# Design review: an antibody Fv against Deinococcus 4a-hydroxytetrahydrobiopterin dehydratase

The target was 4a-hydroxytetrahydrobiopterin dehydratase from Deinococcus.

Target sequence: MTYDPRMGYDPDRKLSDGDVQARKPAGWWGDDGRLWREVTFDSYQAGVDFAVRVAALAEEQNHHPDIFIFYRRVRLNYFTHDAGGVTERDIQGAGAVNGLLGE

Starting Fv, numbered sequentially along each of VH and VL: VH: QVQLVQSGAEVKKPGSSVKVSCKASGYTFTDDYINWVRQAPGQGLEYLGIIQPLFGPTNYNEKFKGRVTITADKSTSTAYMELSSLRSEDTAVYYCARNRIIASSGGYGLPVWGQGTMVTVSS VL: DVVMTQSPLSLPVTLGQPASISCRSSQSLKYGTGPSQLYWFQQRPGQSPRRLIYQASKRASGVPDRFSGSGSGTDFTLKISRVEAEDVGVYYCMQGLYALYTFGQGTKLEIK

All structures here were computed, so every effect on binding is a prediction and not a measurement.

## 1. VH positions 50 and 103, VL position 31

After I to L at VH position 50, A to V at VH position 103 and Y to N at VL position 31, predicted affinity stood far below that of the starting sequence.

VH I50 had rested against target W29, VH A103 against target L101, and the VL Y31 ring across target P25, Q92 and G95. The candidate could not be placed reliably on the target, so its contacts were unknown. Losing the broad ring was a plausible cost, but no substitution was tested alone. The starting design remained the parent sequence.

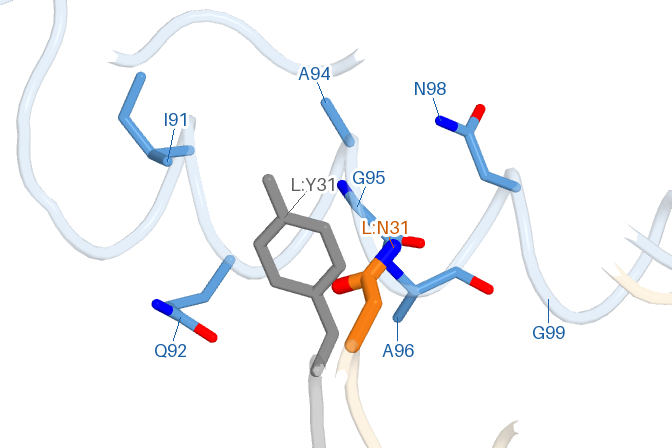
Y to N at VL position 31, overlaid on the parent pose near target Q92 and G95, with the old side chain gray, the new one orange and target residues blue. Dashes in these pictures mark polar contacts in a single prediction; the text counts only contacts that most of the models share.

## 2. VH positions 102 and 108, VL position 98

Together, I to L at VH position 102, Y to H at VH position 108 and Y to N at VL position 98 were predicted to be strongly unfavorable for binding.

In the parent, VH Y108 had packed and hydrogen-bonded with target E103, VL Y98 had lain against target R23, and VH I102 had only grazed target T40. Shrinking both tyrosines may have removed useful surface, although no dependable model of the complex emerged to show it. The parent sequence was kept.

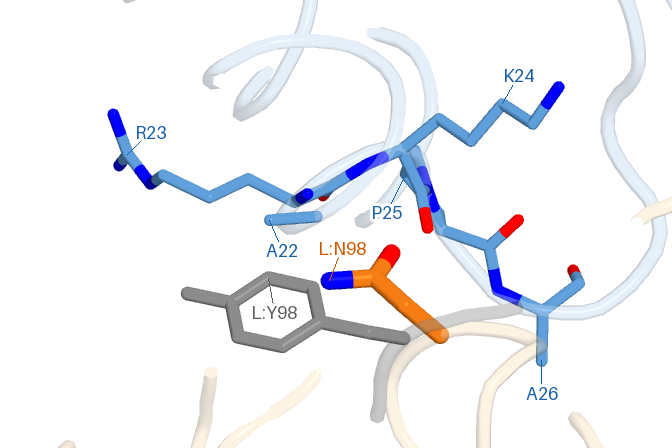
Y to N at VL position 98, overlaid on the parent pose beside target R23, K24 and P25.

## 3. VH position 108

Per the model, Y to F at VH position 108 moved binding upward relative to the parent sequence.

Without its hydroxyl, this CDR-H3 residue gave up a hydrogen bond to target E103. The ring still lay against E103 and now also met target A26 and G27. Such small residues leave room for a ring to approach closely, and the added packing probably outweighed the lost bond. VH F108 was carried forward.

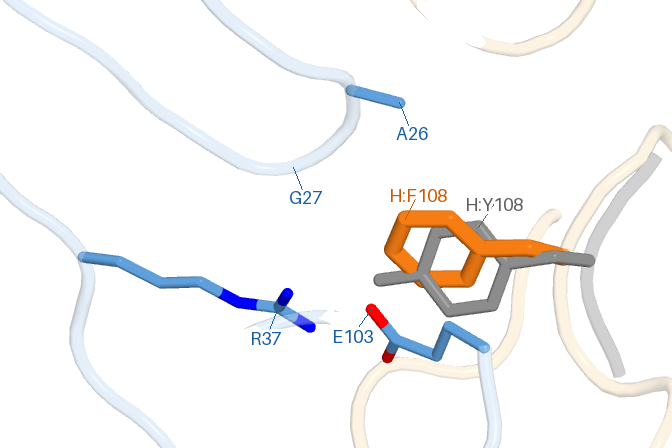
Y to F at VH position 108, with target A26, G27, R37 and E103.

## 4. VH position 55, VL positions 96 and 98

The computed outcome of F to W at VH position 55, G to N at VL position 96 and Y to V at VL position 98 was a greatly destabilized complex.

VH F55 had packed against target W36 and E38, whereas tryptophan hydrogen-bonded to E38 and leaned on target R73. VL V98 still met target R23, and VL N96, like the glycine, only brushed target A26. VH F108 also exchanged target G27 for G102. Reduced aromatic packing at VH 55 or VL 98 could have explained the decline, but the effects were not separable. None was retained.

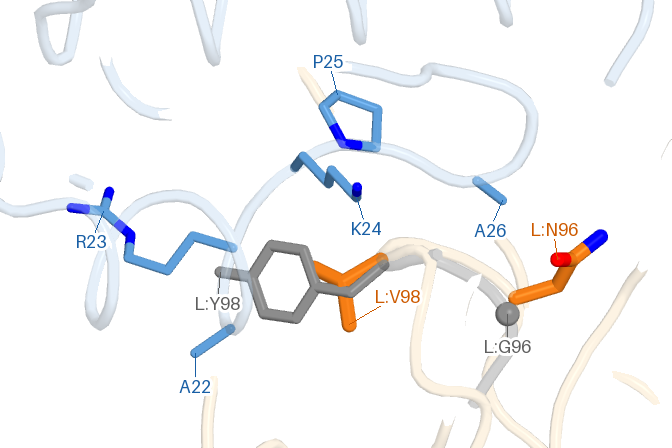
Y to V at VL position 98 and G to N at VL position 96, beside target A22 through A26.

## 5. VH position 33, VL positions 31 and 99

With Y to W at VH position 33, Y to D at VL position 31 and A to K at VL position 99, expected affinity fell well below that of the parent sequence.

All three original residues had engaged the same target loop. VH Y33 had bonded to the target G27 backbone and packed against G27 and W29, VL Y31 had covered target P25 and the neighboring helix, and VL A99 had paired backbones with target K24. Added bulk and charge may have been hard to accommodate there, but the candidate gave no trustworthy binding geometry and was set aside.

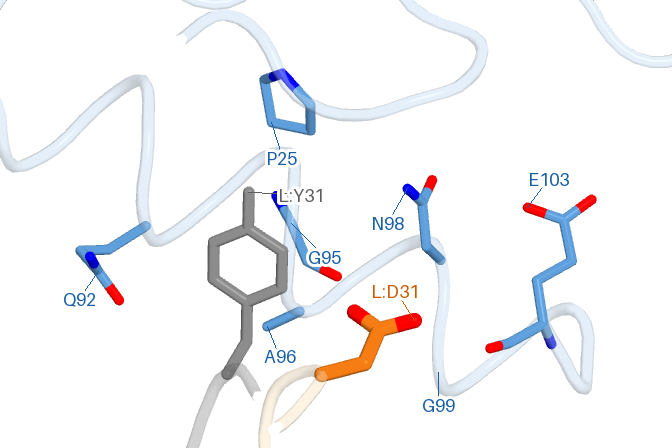
Y to D at VL position 31, overlaid on the parent pose near target P25, Q92 and G95.

## 6. VL position 55

Q to H at VL position 55 was unfavorable for predicted binding.

This CDR-L2 glutamine had hydrogen-bonded to the backbones of target G102 and E103, at the end of the chain. Histidine kept the bond and packing with E103 but lost G102. The shorter, stiffer side chain seemed less able to reach both backbone groups. VL Q55 stayed.

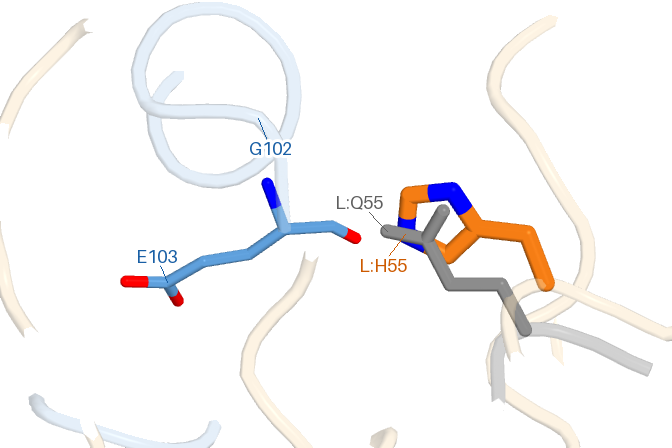
Q to H at VL position 55, with target G102 and E103.

## 7. VH positions 100 and 106, VL position 97

After R to E at VH position 100, G to Q at VH position 106 and L to W at VL position 97, modeled binding moved downward from the parent sequence.

VL W97 preserved the backbone bond to target A26 and added packing on target P25 and G95, while VL Y31 gained contacts with target N98 and G99. VH 100 had no persistent target contact in either form, and VH 106 lost only a faint touch on target G102. The contacts therefore did not explain the result. The charge reversal or the loss of glycine may have disturbed CDR-H3 itself. The parent sequence was unchanged.

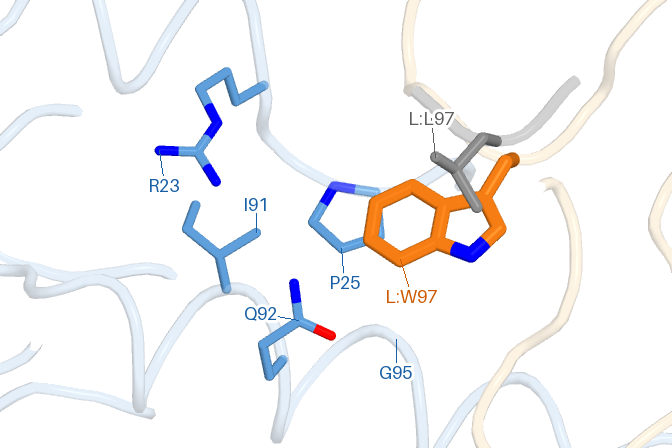
L to W at VL position 97, with target R23, P25 and G95.

## 8. VH positions 102, 104 and 105

In VH, I to T at position 102, S to R at position 104 and S to P at position 105 were together predicted to stabilize the complex.

Where isoleucine had hardly reached target T40, VH T102 packed against it and hydrogen-bonded through both backbone and side chain. VH R104 replaced the serine's glancing contacts at target L101 and G102 with a salt bridge to target D42. VH P105 remained peripheral, although proline may have stiffened the loop, and VH F55 lost its packing on target E38. A better polar match to T40 and D42 was the likely benefit, but no single substitution could be credited. All three entered the parent sequence.

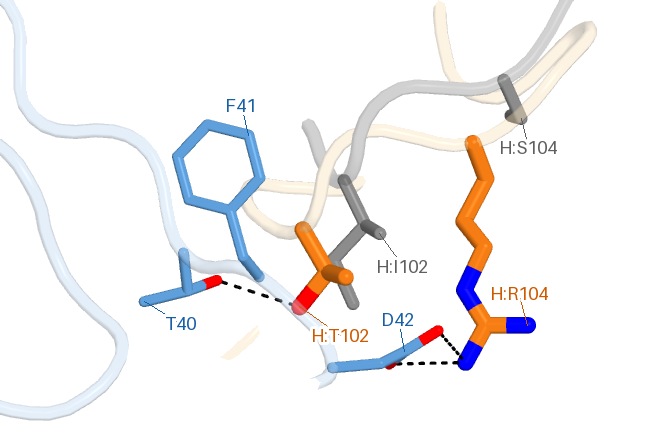
I to T at VH position 102 and S to R at VH position 104, with target T40, F41 and D42.

## 9. VL position 99

Predicted affinity after A to T at VL position 99 stood below that of the parent sequence.

Threonine kept the backbone pairing with target K24 and, in place of alanine's packing, bonded to the backbones of target K24, P25 and W28. Elsewhere VH F55 and VL Q55 gained contacts, but VH N59 lost its hold on target K24 and W29, and VH T102 its packing on target T40. The larger residue may have shifted the fit at a cost that extra hydrogen bonds did not repay. Alanine was retained.

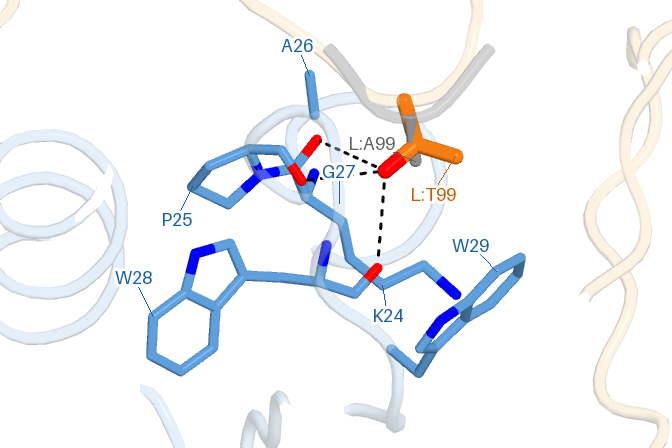
A to T at VL position 99, with the target loop from K24 to W29.

## 10. VH position 52

Q to Y at VH position 52 was computed to be favorable for binding.

Glutamine at this CDR-H2 position had contacted only target W29, while tyrosine reached both W29 and W36. VH Y33 also gained a hydrogen bond to target W29, and VH F55 settled against target W36 and E38. A flat ring probably complemented the two tryptophans better than a flexible amide had. VH Y52 was carried forward.

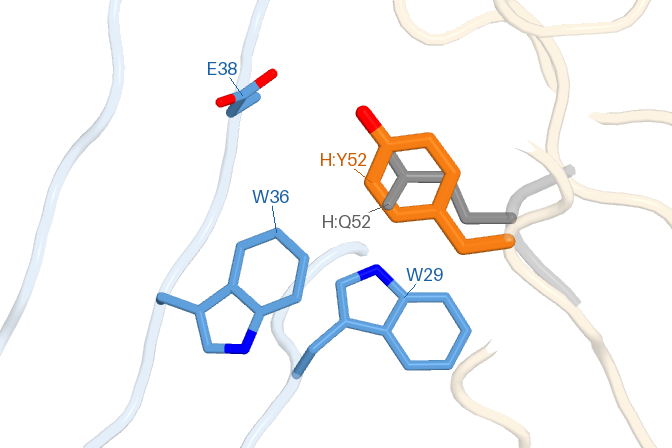
Q to Y at VH position 52, with target W29, W36 and E38.

## 11. VH position 108

Per the model, F to Y at VH position 108 moved binding sharply downward from the parent sequence.

Tyrosine hydrogen-bonded to target R37 and still met G27 and E103, but lost phenylalanine's packing on target A26 and R37 and its backbone bond to E103. The backbone bonds from VH I101 and T102 to target T40 also disappeared. Accommodating the hydroxyl apparently displaced CDR-H3, which might explain why this loss exceeded the gain in candidate 3, made before those T40 bonds were present. VH F108 stayed.

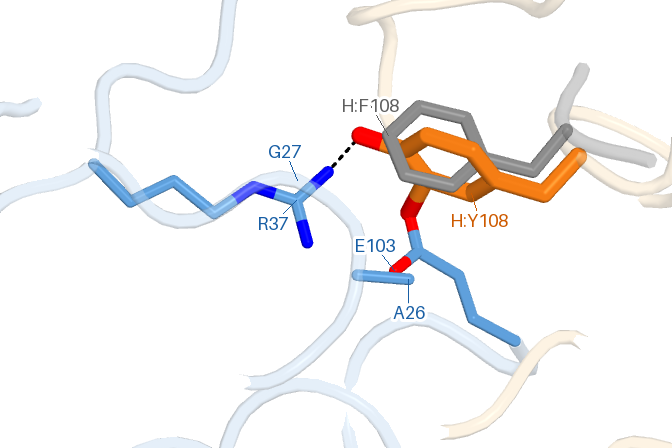
F to Y at VH position 108, with target A26, G27, R37 and E103.

## 12. VL position 99

The predicted outcome of A to V at VL position 99 was a less stable complex.

Valine made the same backbone bond and packing with target K24 as alanine. The losses lay elsewhere, between VH N59 and target W29 and between VH I101 and target T40. Since threonine and valine had each fared worse alone, size or branching looked a likelier cause than polarity. The parent sequence kept alanine.

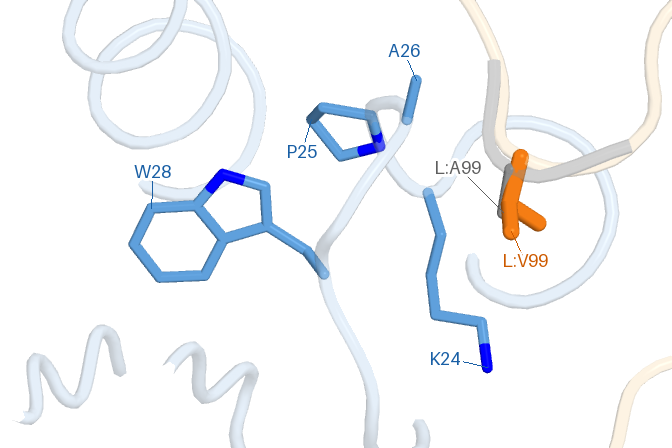
A to V at VL position 99, with target K24, P25, A26 and W28.

## 13. VH positions 101 and 108, VL position 99

Following I to L at VH position 101, F to Y at VH position 108 and A to Q at VL position 99, computed affinity stood far below that of the parent sequence.

The original residues had each made a backbone bond, to target T40, E103 and K24 respectively. The candidate's placement was too uncertain to show what survived. Tyrosine alone had caused a large drop in candidate 11 and could have sufficed here, so the effects of leucine and glutamine remained unresolved. None was adopted.

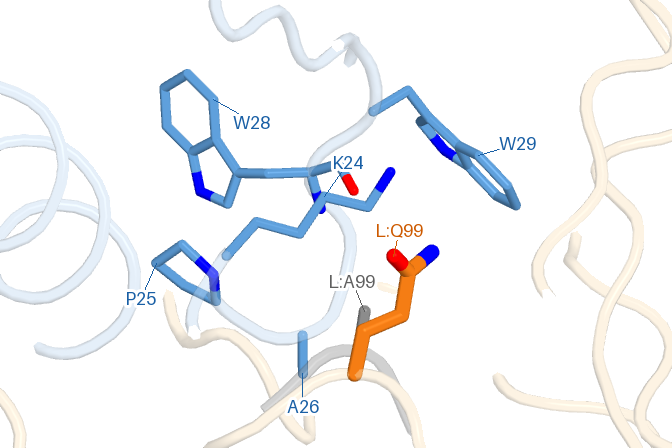
A to Q at VL position 99, overlaid on the parent pose near target K24, P25 and W28.

## 14. VH positions 57 and 105, VL position 54

The combination of P to F at VH position 57, P to Q at VH position 105 and Y to P at VL position 54 was unfavorable for modeled binding.

VH F57 met target W29 and W36, as proline had. VH 105 and the framework residue VL 54 lost their marginal contacts with the end of the target chain. VH F55 also separated from target E38, and VH I101 from target T40. Each substitution added or removed a proline, so altered backbone shape was a reasonable suspect. The parent sequence was kept.

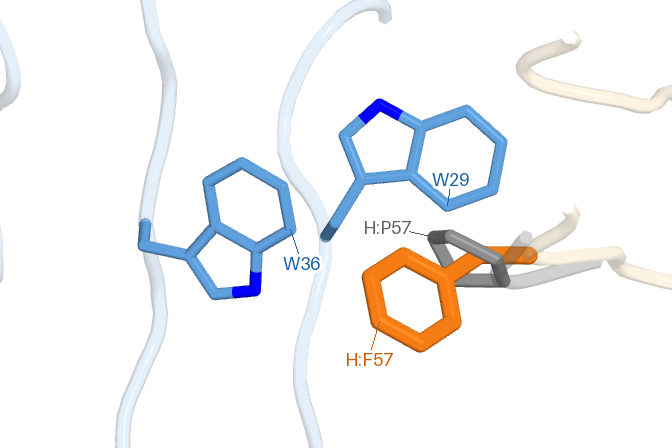
P to F at VH position 57, with target W29 and W36.

## 15. VH positions 51, 107 and 108

In VH, I to V at position 51, G to D at position 107 and F to G at position 108 moved predicted binding downward relative to the parent sequence.

VH G108 kept none of the ring's contacts with target A26, G27, R37 and E103. VH D107 lost a faint contact with target E103, and VH V51 stayed at the fringe of target W29. The backbone bonds from VH I101 and T102 to target T40 were lost too. Removing the ring and placing an acid near target E103 could both have contributed. This candidate was not carried forward.

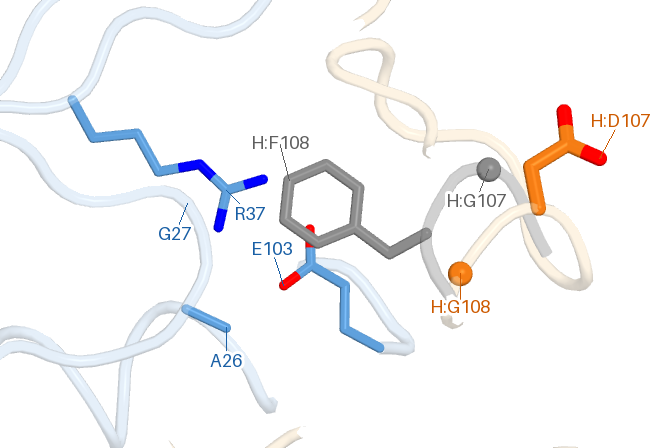
F to G at VH position 108 and G to D at VH position 107, with target A26, G27, R37 and E103.

## The best design and what the target favored

Candidate 10 was the best overall, with predicted binding far above that of the start. It differed by Y52, T102, R104, P105 and F108, all in VH.

Final sequence: VH: QVQLVQSGAEVKKPGSSVKVSCKASGYTFTDDYINWVRQAPGQGLEYLGIIYPLFGPTNYNEKFKGRVTITADKSTSTAYMELSSLRSEDTAVYYCARNRITARPGGFGLPVWGQGTMVTVSS VL: DVVMTQSPLSLPVTLGQPASISCRSSQSLKYGTGPSQLYWFQQRPGQSPRRLIYQASKRASGVPDRFSGSGSGTDFTLKISRVEAEDVGVYYCMQGLYALYTFGQGTKLEIK

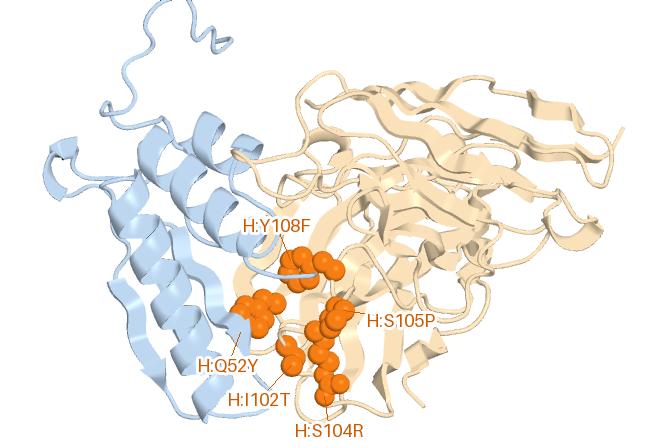
The whole final complex, with the target pale blue, the binder pale orange and the side chains that differ from the start as orange spheres.

The predictions favored an aromatic surface over target W29 and W36, with tyrosine at VH 52 supported by VH Y33, I50, F55 and P57. At VH 108 they favored phenylalanine, lying against target A26, G27, R37 and E103. These two choices rested on single substitutions. VH T102, R104 and P105 were favored as a group, in a loop that bonded to target T40 through VH 101 to 103 and offered a positive charge to target D42.

In VL, the predictions favored a small alanine at 99 against target K24 and glutamine at 55 for the target's terminal backbone. VL L97 supplied a backbone bond to target A26. The rings of VL Y31 and Y98 covered target P25 and R23, although the case for keeping them came only from combined substitutions.

The predictions argued most directly against a hydroxyl on the VH 108 ring, branched residues at VL 99 and histidine at VL 55. More tentatively, they disfavored shrinking interface aromatics, adding acids to CDR-H3 and changing the final proline pattern. An extra local hydrogen bond did not improve predicted binding when contacts with target W29 or T40 loosened along with it.